# Side-chain replacements in a minibinder against bacterial oligoribonuclease

Target, bacterial oligoribonuclease: MSTQKSNQNLIWIDLEMTGLDPNKERIIEIATIITDSNLTIVAEGPNLVINQPKELIENMDEWNTKQHGNSGLTKSVLQSSISEQAAEIETLEFISKYVGNKASPMCGNTVSHDRRFLAKYMPALESYFHYRHVDVSSVKELISRWMNDAQTYEKQGSHRAKDDIKESINELRLYKQMLFD

Starting minibinder: SSGGDEEEDAAQAAEGRRLAPRYIRLLKEIGLGDPEHVKKAIASLKQMNVVYNRVLAKRFERYLAKLEQ

Predicted complex (target, then binder):
Amino acid sequence: MSTQKSNQNLIWIDLEMTGLDPNKERIIEIATIITDSNLTIVAEGPNLVINQPKELIENMDEWNTKQHGNSGLTKSVLQSSISEQAAEIETLEFISKYVGNKASPMCGNTVSHDRRFLAKYMPALESYFHYRHVDVSSVKELISRWMNDAQTYEKQGSHRAKDDIKESINELRLYKQMLFD
Amino acid sequence: SSGGDEEEDAAQAAEGRRLAPRYIRLLKEIGLGDPEHVKKAIASLKQMNVVYNRVLAKRFERYLAKLEQ
């Protein structure tokens, strides 16, 4: 079972957070997946739930309280023993097996938001990506404007990081097919 | 705090001591072990005042001092 490192590989990342403002909110889940340039999965990385203070969890807004409660993430956060730094280390150990430093753009959905949190709380991981993005939401915006009756991708809305990455990859595969057959 | 908090603090301190050399080695291996990136890691660790972060930050500060000397 050989591992193939390639600077053409793409690092897909998703975060779950306690809220929108990185100055107030914290990361509670991180997952990564490696694909090749054709969007075939090369390796699935760890899906890590990060412990945060109970007070921070209890002070989430109504939307986040409902979503993370319904997905089971809140319970997992309170039970986790994994720090932000342990999660960053493990994630870096995984992605560096498959992609060189600065070789991959940050891939995901609305990924500039995730990048703001990484810059503050996981700066080594943030620095490992090229500064560019492969943002599926950007492609979605163009498809909605260019292709009036375009098929839309139906998300399951699990709000768990690895499942959300797989949905983003599947979404982009659909868009690739629509644009290039 | 109660005795349960002291056990948790001790566990966090032990984990921080265990992680520090692994983290430092990893940063060096992947090209992020320079003073600039180490300083960013220290600043990030100081964003939350928990035993875990304090232990890691102290270890990173010692490493940074060696780099700058």

Binding was never measured; all structures and outcomes described here are computational predictions.

## Trial 1: R22K and L26Y

Replacing R22 with lysine and L26 with tyrosine in the binder's first helix made predicted binding far weaker than for the starting design. R22 had formed a salt bridge with target E93 and rested on I89, while L26 lay against target I89, L92 and E93. The variant could not be placed reliably on the target. Lysine's shorter reach or tyrosine's bulk may have spoiled the fit, but neither was tested alone.

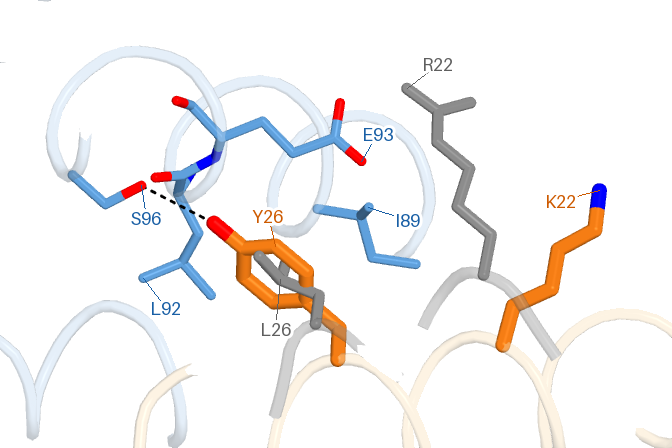
R22K and L26Y, with old side chains in gray, new ones in orange, and target I89, L92, E93 and S96 in blue. The close-ups each come from a single predicted structure, whose polar contacts are dashed; the text goes by what most predictions agree on, which may be fewer bonds.

## Trial 2: I30H and L32F

With I30H in the first helix and L32F in the following loop, predicted affinity fell sharply, leaving the starting design as the running best. Binder I30 had nestled against target L92 and Y128, and binder L32 against target A124 and S127. No convincing complex emerged afterward. This largely nonpolar patch may be a poor match for a polar histidine, a broad phenyl ring, or both.

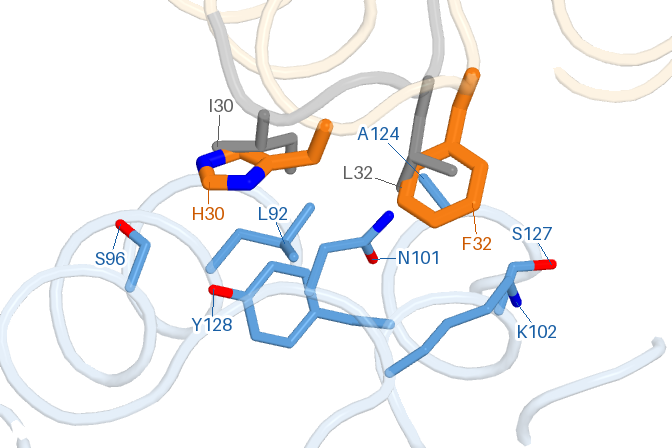
I30H and L32F near target L92, A124, S127 and Y128.

## Trial 3: N49D

The binder loop replacement N49D was predicted to improve binding greatly, and the variant became the running best. Neither asparagine nor aspartate kept a consistent contact with the target, although binder L19 gained packing against target Q85. The contacts do not explain so large an effect. Aspartate can cap the start of a helix, so it might have steadied the binder's nearby third helix.

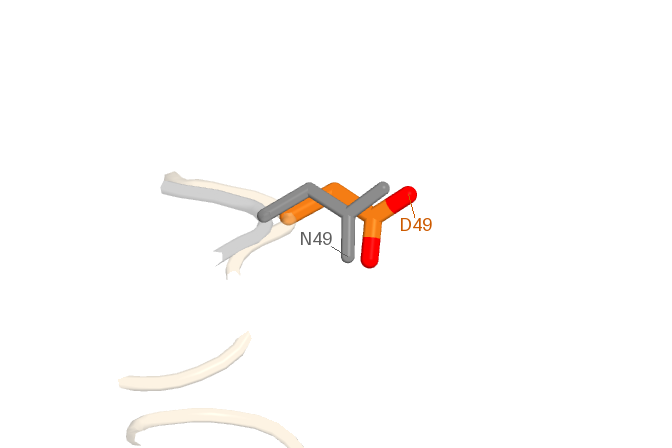
N49D, with no target residue near enough to be drawn.

## Trial 4: Y23I and L32M

Adding Y23I and L32M gave a variant that heavily underperformed the N49D design in silico, and both were dropped. From the first helix, binder Y23 had hydrogen-bonded to target E88 and packed against Q85 and I89; binder L32 had met target A124 and S127. The new binding mode was uncertain. Isoleucine supplies neither tyrosine's ring nor its hydroxyl, a plausible cause, though the more flexible methionine in the loop could also have contributed.

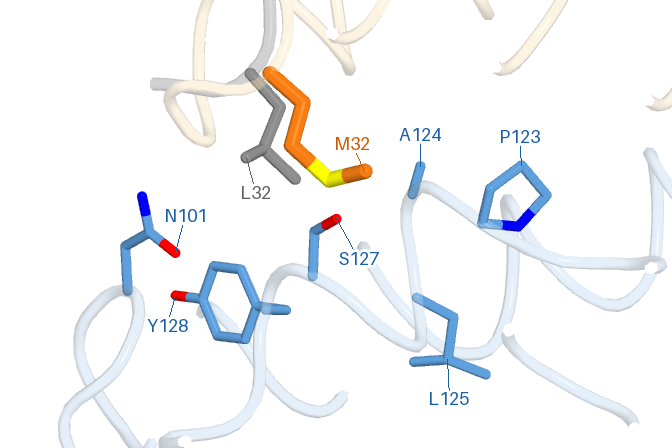
L32M overlaid on the earlier design's pose, near target A124, S127 and Y128.

## Trial 5: I30Y and Q47W

I30Y and the second-helix replacement Q47W together were predicted to impair binding severely and were not kept. Binder I30 had touched target L92 and Y128 and made a backbone hydrogen bond to N101. Binder Q47 had hydrogen-bonded to target K120 while lying along K120 and Y121. The variant had no dependable bound arrangement, perhaps because one or both large rings could not fit.

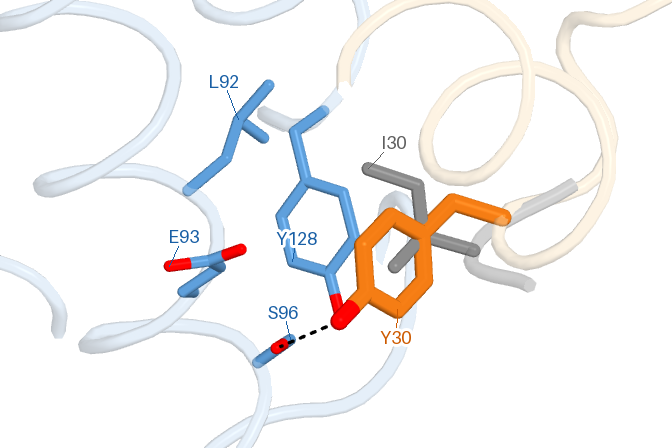
I30Y beside target L92, E93, S96 and Y128.

## Trial 6: L45P

Predicted affinity dropped steeply with L45P, so the N49D design remained the running best. The leucine, in the binder's second helix, had leaned on target Q85; with proline, the binder's position was unresolved. Proline lacks the backbone amide hydrogen used in helical hydrogen bonding, so it probably distorted the helix as well as removing the leucine's packing.

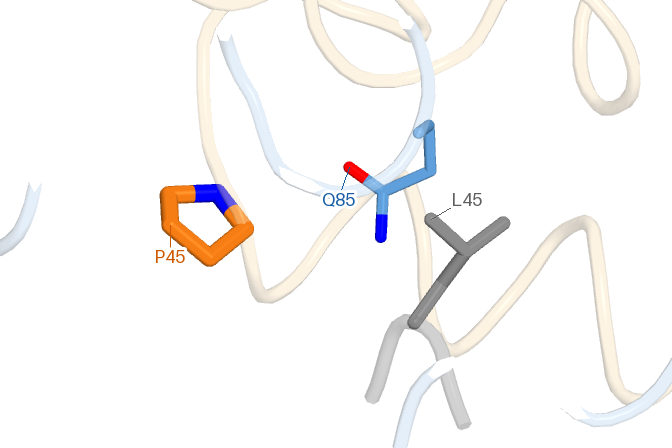
L45P superimposed on the earlier design's pose, next to target Q85.

## Trial 7: A41V and L56M

The combination of A41V and L56M outperformed the running best in silico and was carried forward with N49D. In the binder's second helix, A41 had only grazed target P123, whereas valine brushed both P123 and A124. In the third helix, methionine packed against target Q85 as leucine had. A little more bulk at binder position 41 or a more adaptable chain at 56 may have refined the fit, but the contacts changed too little to say which.

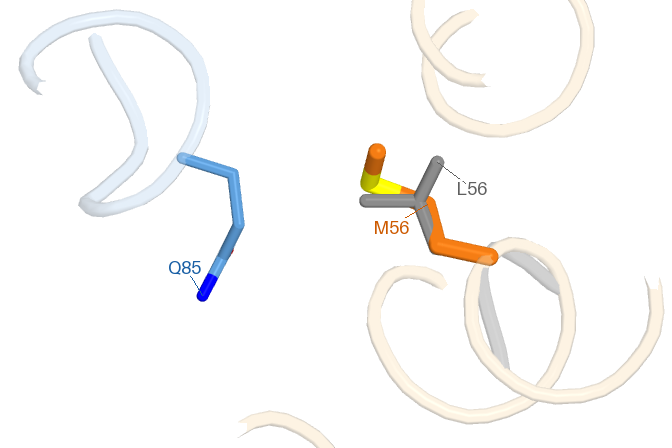
L56M alongside target Q85.

## Trial 8: K40M and M56H

Predicted binding was much weaker after K40M and M56H, and neither was retained. Binder K40, in the second helix, had rested against target P123, and binder M56 against target Q85. The prediction gave no trustworthy placement for the variant. Histidine's rigid ring may have been unable to mimic an aliphatic chain beside Q85, although the loss of the lysine's charge cannot be excluded as a cause.

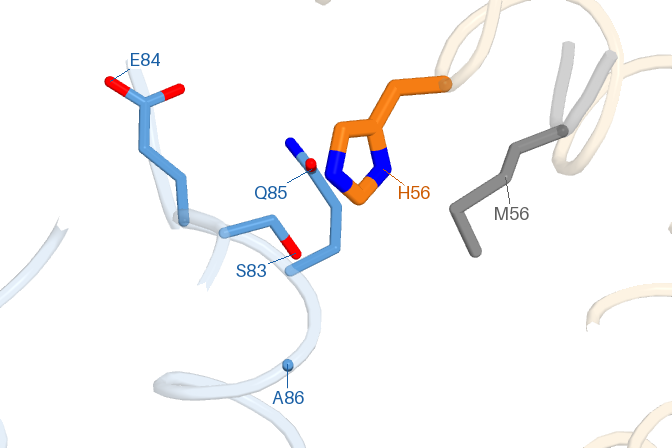
M56H mapped onto the earlier design's pose, with target S83, E84, Q85 and A86.

## Trial 9: S44A

S44A left predicted affinity essentially unchanged, and the running best kept its serine. From the binder's second helix, S44 had hydrogen-bonded to the backbone of target K120 and Y121 and touched P123. Alanine gave up those bonds but packed against target Y121 and P123. The hydroxyl therefore seemed dispensable, possibly because its bonds did little more than repay the cost of removing it from water.

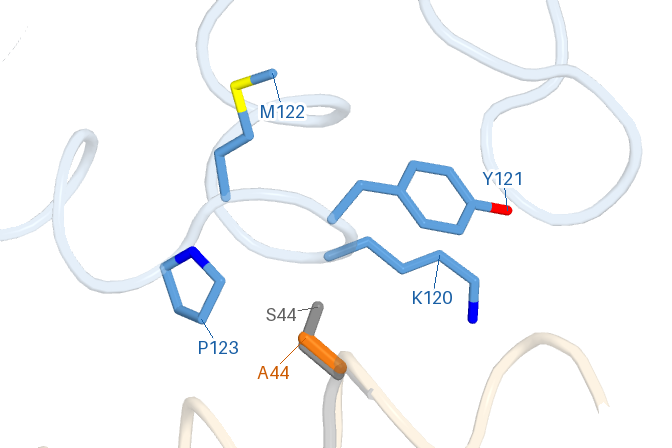
S44A facing target K120, Y121, M122 and P123.

## Trial 10: M48E and Y52L

The variant carrying M48E in the second helix and Y52L in the third underperformed in silico by a wide margin and was set aside. Binder M48 had lain against target R26 and P53. Binder Y52 had hydrogen-bonded to target S83 and covered S83 and Q85. Without a credible complex, the new contacts were unknown. Losing the tyrosine's ring and hydroxyl, bringing a negative charge toward an acidic stretch of the target, or both could account for the result.

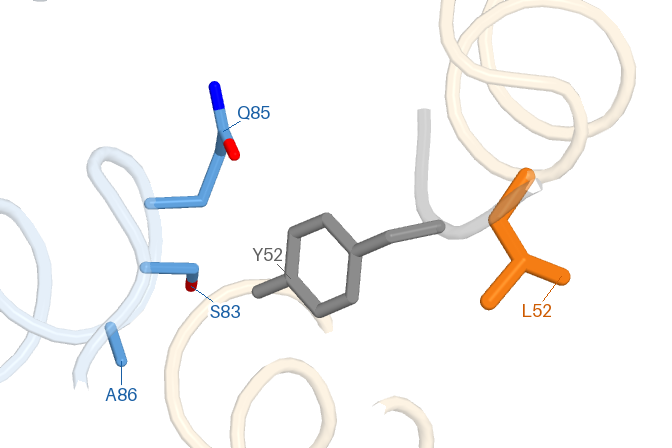
Y52L placed on the earlier design's pose, near target S83, Q85 and A86.

## Trial 11: S44E

On its own, S44E was predicted to impair binding greatly, and serine stayed. Glutamate still touched target P123 and gained a hydrogen bond to Q85, but it lost serine's bonds to the backbone of target K120 and Y121 and sat close to the negative charge of target E84. Binder M56 also lost contact with target Q85. Since alanine had been tolerated without those backbone bonds, repulsion or added bulk was the likelier cause.

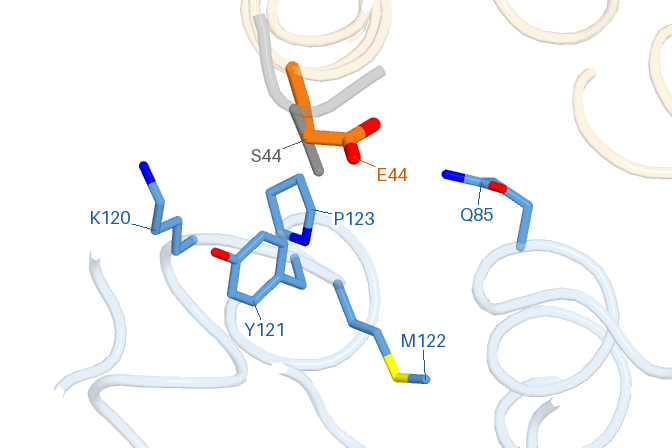
S44E among target Q85, K120, Y121, M122 and P123.

## Trial 12: V41I and Q47R

With V41I and Q47R, predicted binding held about level, and the running best was unchanged. Isoleucine skimmed target P123 and A124 just as valine had. Arginine packed along target K120 and Y121, but lost glutamine's hydrogen bond to K120 and put a positive charge near that lysine. Packing may have offset the less favorable electrostatics, or the two replacements may have offset each other.

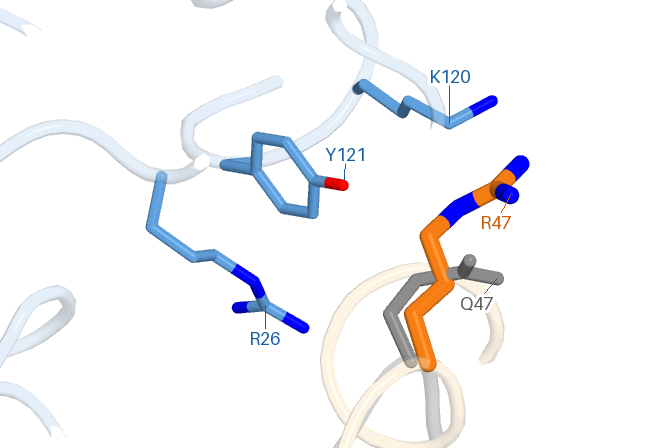
Q47R near target R26, K120 and Y121.

## Trial 13: M48K and N53A

Predicted affinity rose with M48K and N53A, and both joined the running best. Lysine exchanged methionine's packing against target R26 and P53 for a salt bridge to target E84 and a hydrogen bond to the backbone of Y121, despite lying near the positive R26. In the binder's third helix, N53A removed a glancing contact with target Q85.

Elsewhere, binder Y23 gained packing with target A124, binder Q47 lost its packing with target Y121, and binder Y52 lost its hydrogen bond to target S83. The new salt bridge is an appealing explanation for the gain, but the lysine was never tested apart from N53A.

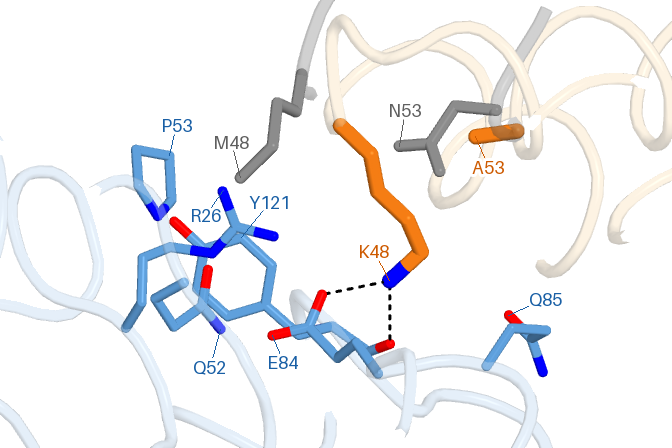
M48K and N53A with target R26, P53, E84, Q85 and Y121.

## Trial 14: V41M and Y52F

V41M with Y52F made predicted binding far weaker, and the pair was discarded. Methionine pressed more fully against target P123 and A124 than valine had. Phenylalanine preserved the packing against target S83 and Q85 but lost tyrosine's hydrogen bond to the Q85 backbone. Packing also disappeared between binder L19 and target Q85, binder Y23 and target A124, and binder Q47 and target K120. These scattered losses suggest that the binder shifted, whether wedged by the longer methionine or loosened by the missing hydroxyl.

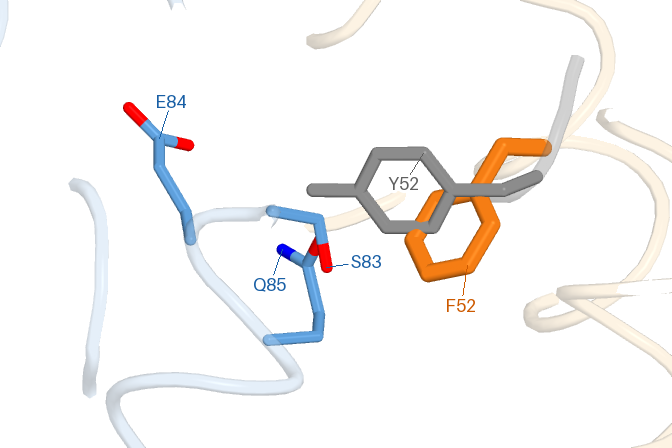
Y52F beside target S83, E84 and Q85.

## Trial 15: Y52I and M56N

The third-helix replacements Y52I and M56N caused a large fall in predicted affinity and were not adopted. Binder Y52 had packed against target S83 and Q85 and bonded to the Q85 backbone, with binder M56 also resting on Q85. The variant found no well-defined position on the target. Both new side chains are shorter, so they may have failed to reach this patch.

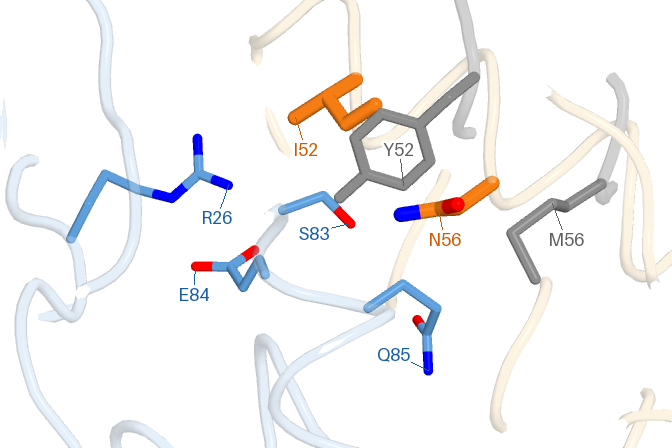
Y52I and M56N overlaid on the earlier design's pose, with target R26, S83, E84 and Q85.

## Trial 16: E15S and K40F

Combining E15S and K40F was predicted to impair binding severely, so the running best stood. Binder E15, in the first helix, had hydrogen-bonded to target S83, while binder K40 made only faint contact with target P123 and S127. The resulting complex was too uncertain to interpret. Serine may have been too short to keep the bond, or phenylalanine may have fitted poorly at the edge of the interface.

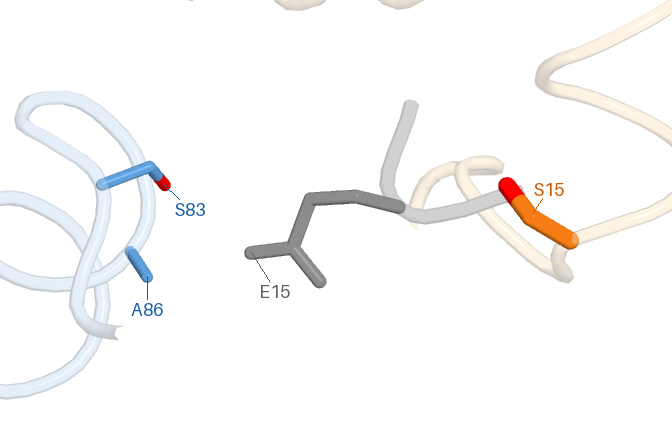
E15S superimposed on the earlier design's pose, near target S83 and A86.

## The final design: A41V, M48K, N49D, N53A and L56M

The overall best was the design from trial 13, which far outperformed the starting design in silico and had a confidently predicted interface.

Final sequence: SSGGDEEEDAAQAAEGRRLAPRYIRLLKEIGLGDPEHVKKVIASLKQKDVVYARVMAKRFERYLAKLEQ

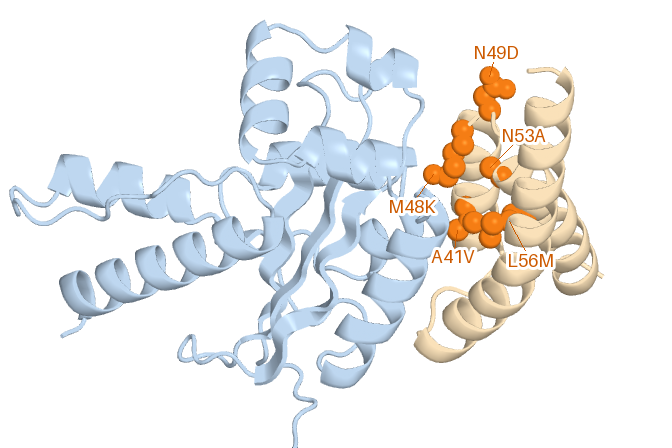
The whole final complex, with the target in pale blue, the binder in pale orange and side chains that differ from the start as orange spheres.

## What the predictions favor against this target

The favored designs covered the target's helical surface with aliphatic side chains: binder L19 and L26 around target I89, and binder I30 and L32 across target L92, A124 and Y128. Polar contacts accompanied this packing, with binder E15, R22 and Y23 reaching target S83, E93 and E88, respectively. Target Q85 was a hub, surrounded by binder L19, Y23, L45, Y52 and M56, with both tyrosines contributing hydrogen bonds as well as packing.

On the binder's second helix, the predictions favored a small residue at 44 and accommodated valine or isoleucine at 41 and glutamine or arginine at 47. Lysine at 48, facing target E84, was favored together with alanine at 53, as was methionine at 56 with valine at 41. Aspartate at loop position 49 gave the clearest predicted gain despite having no steady target contact.

The plainest things to avoid were proline at binder position 45 and glutamate at 44. Predicted binding was also far weaker whenever Y23 or Y52 was replaced, an aromatic ring entered position 26, 30, 32, 40 or 47, or a polar residue took position 56. Those replacements all came in pairs, so their individual costs remain uncertain.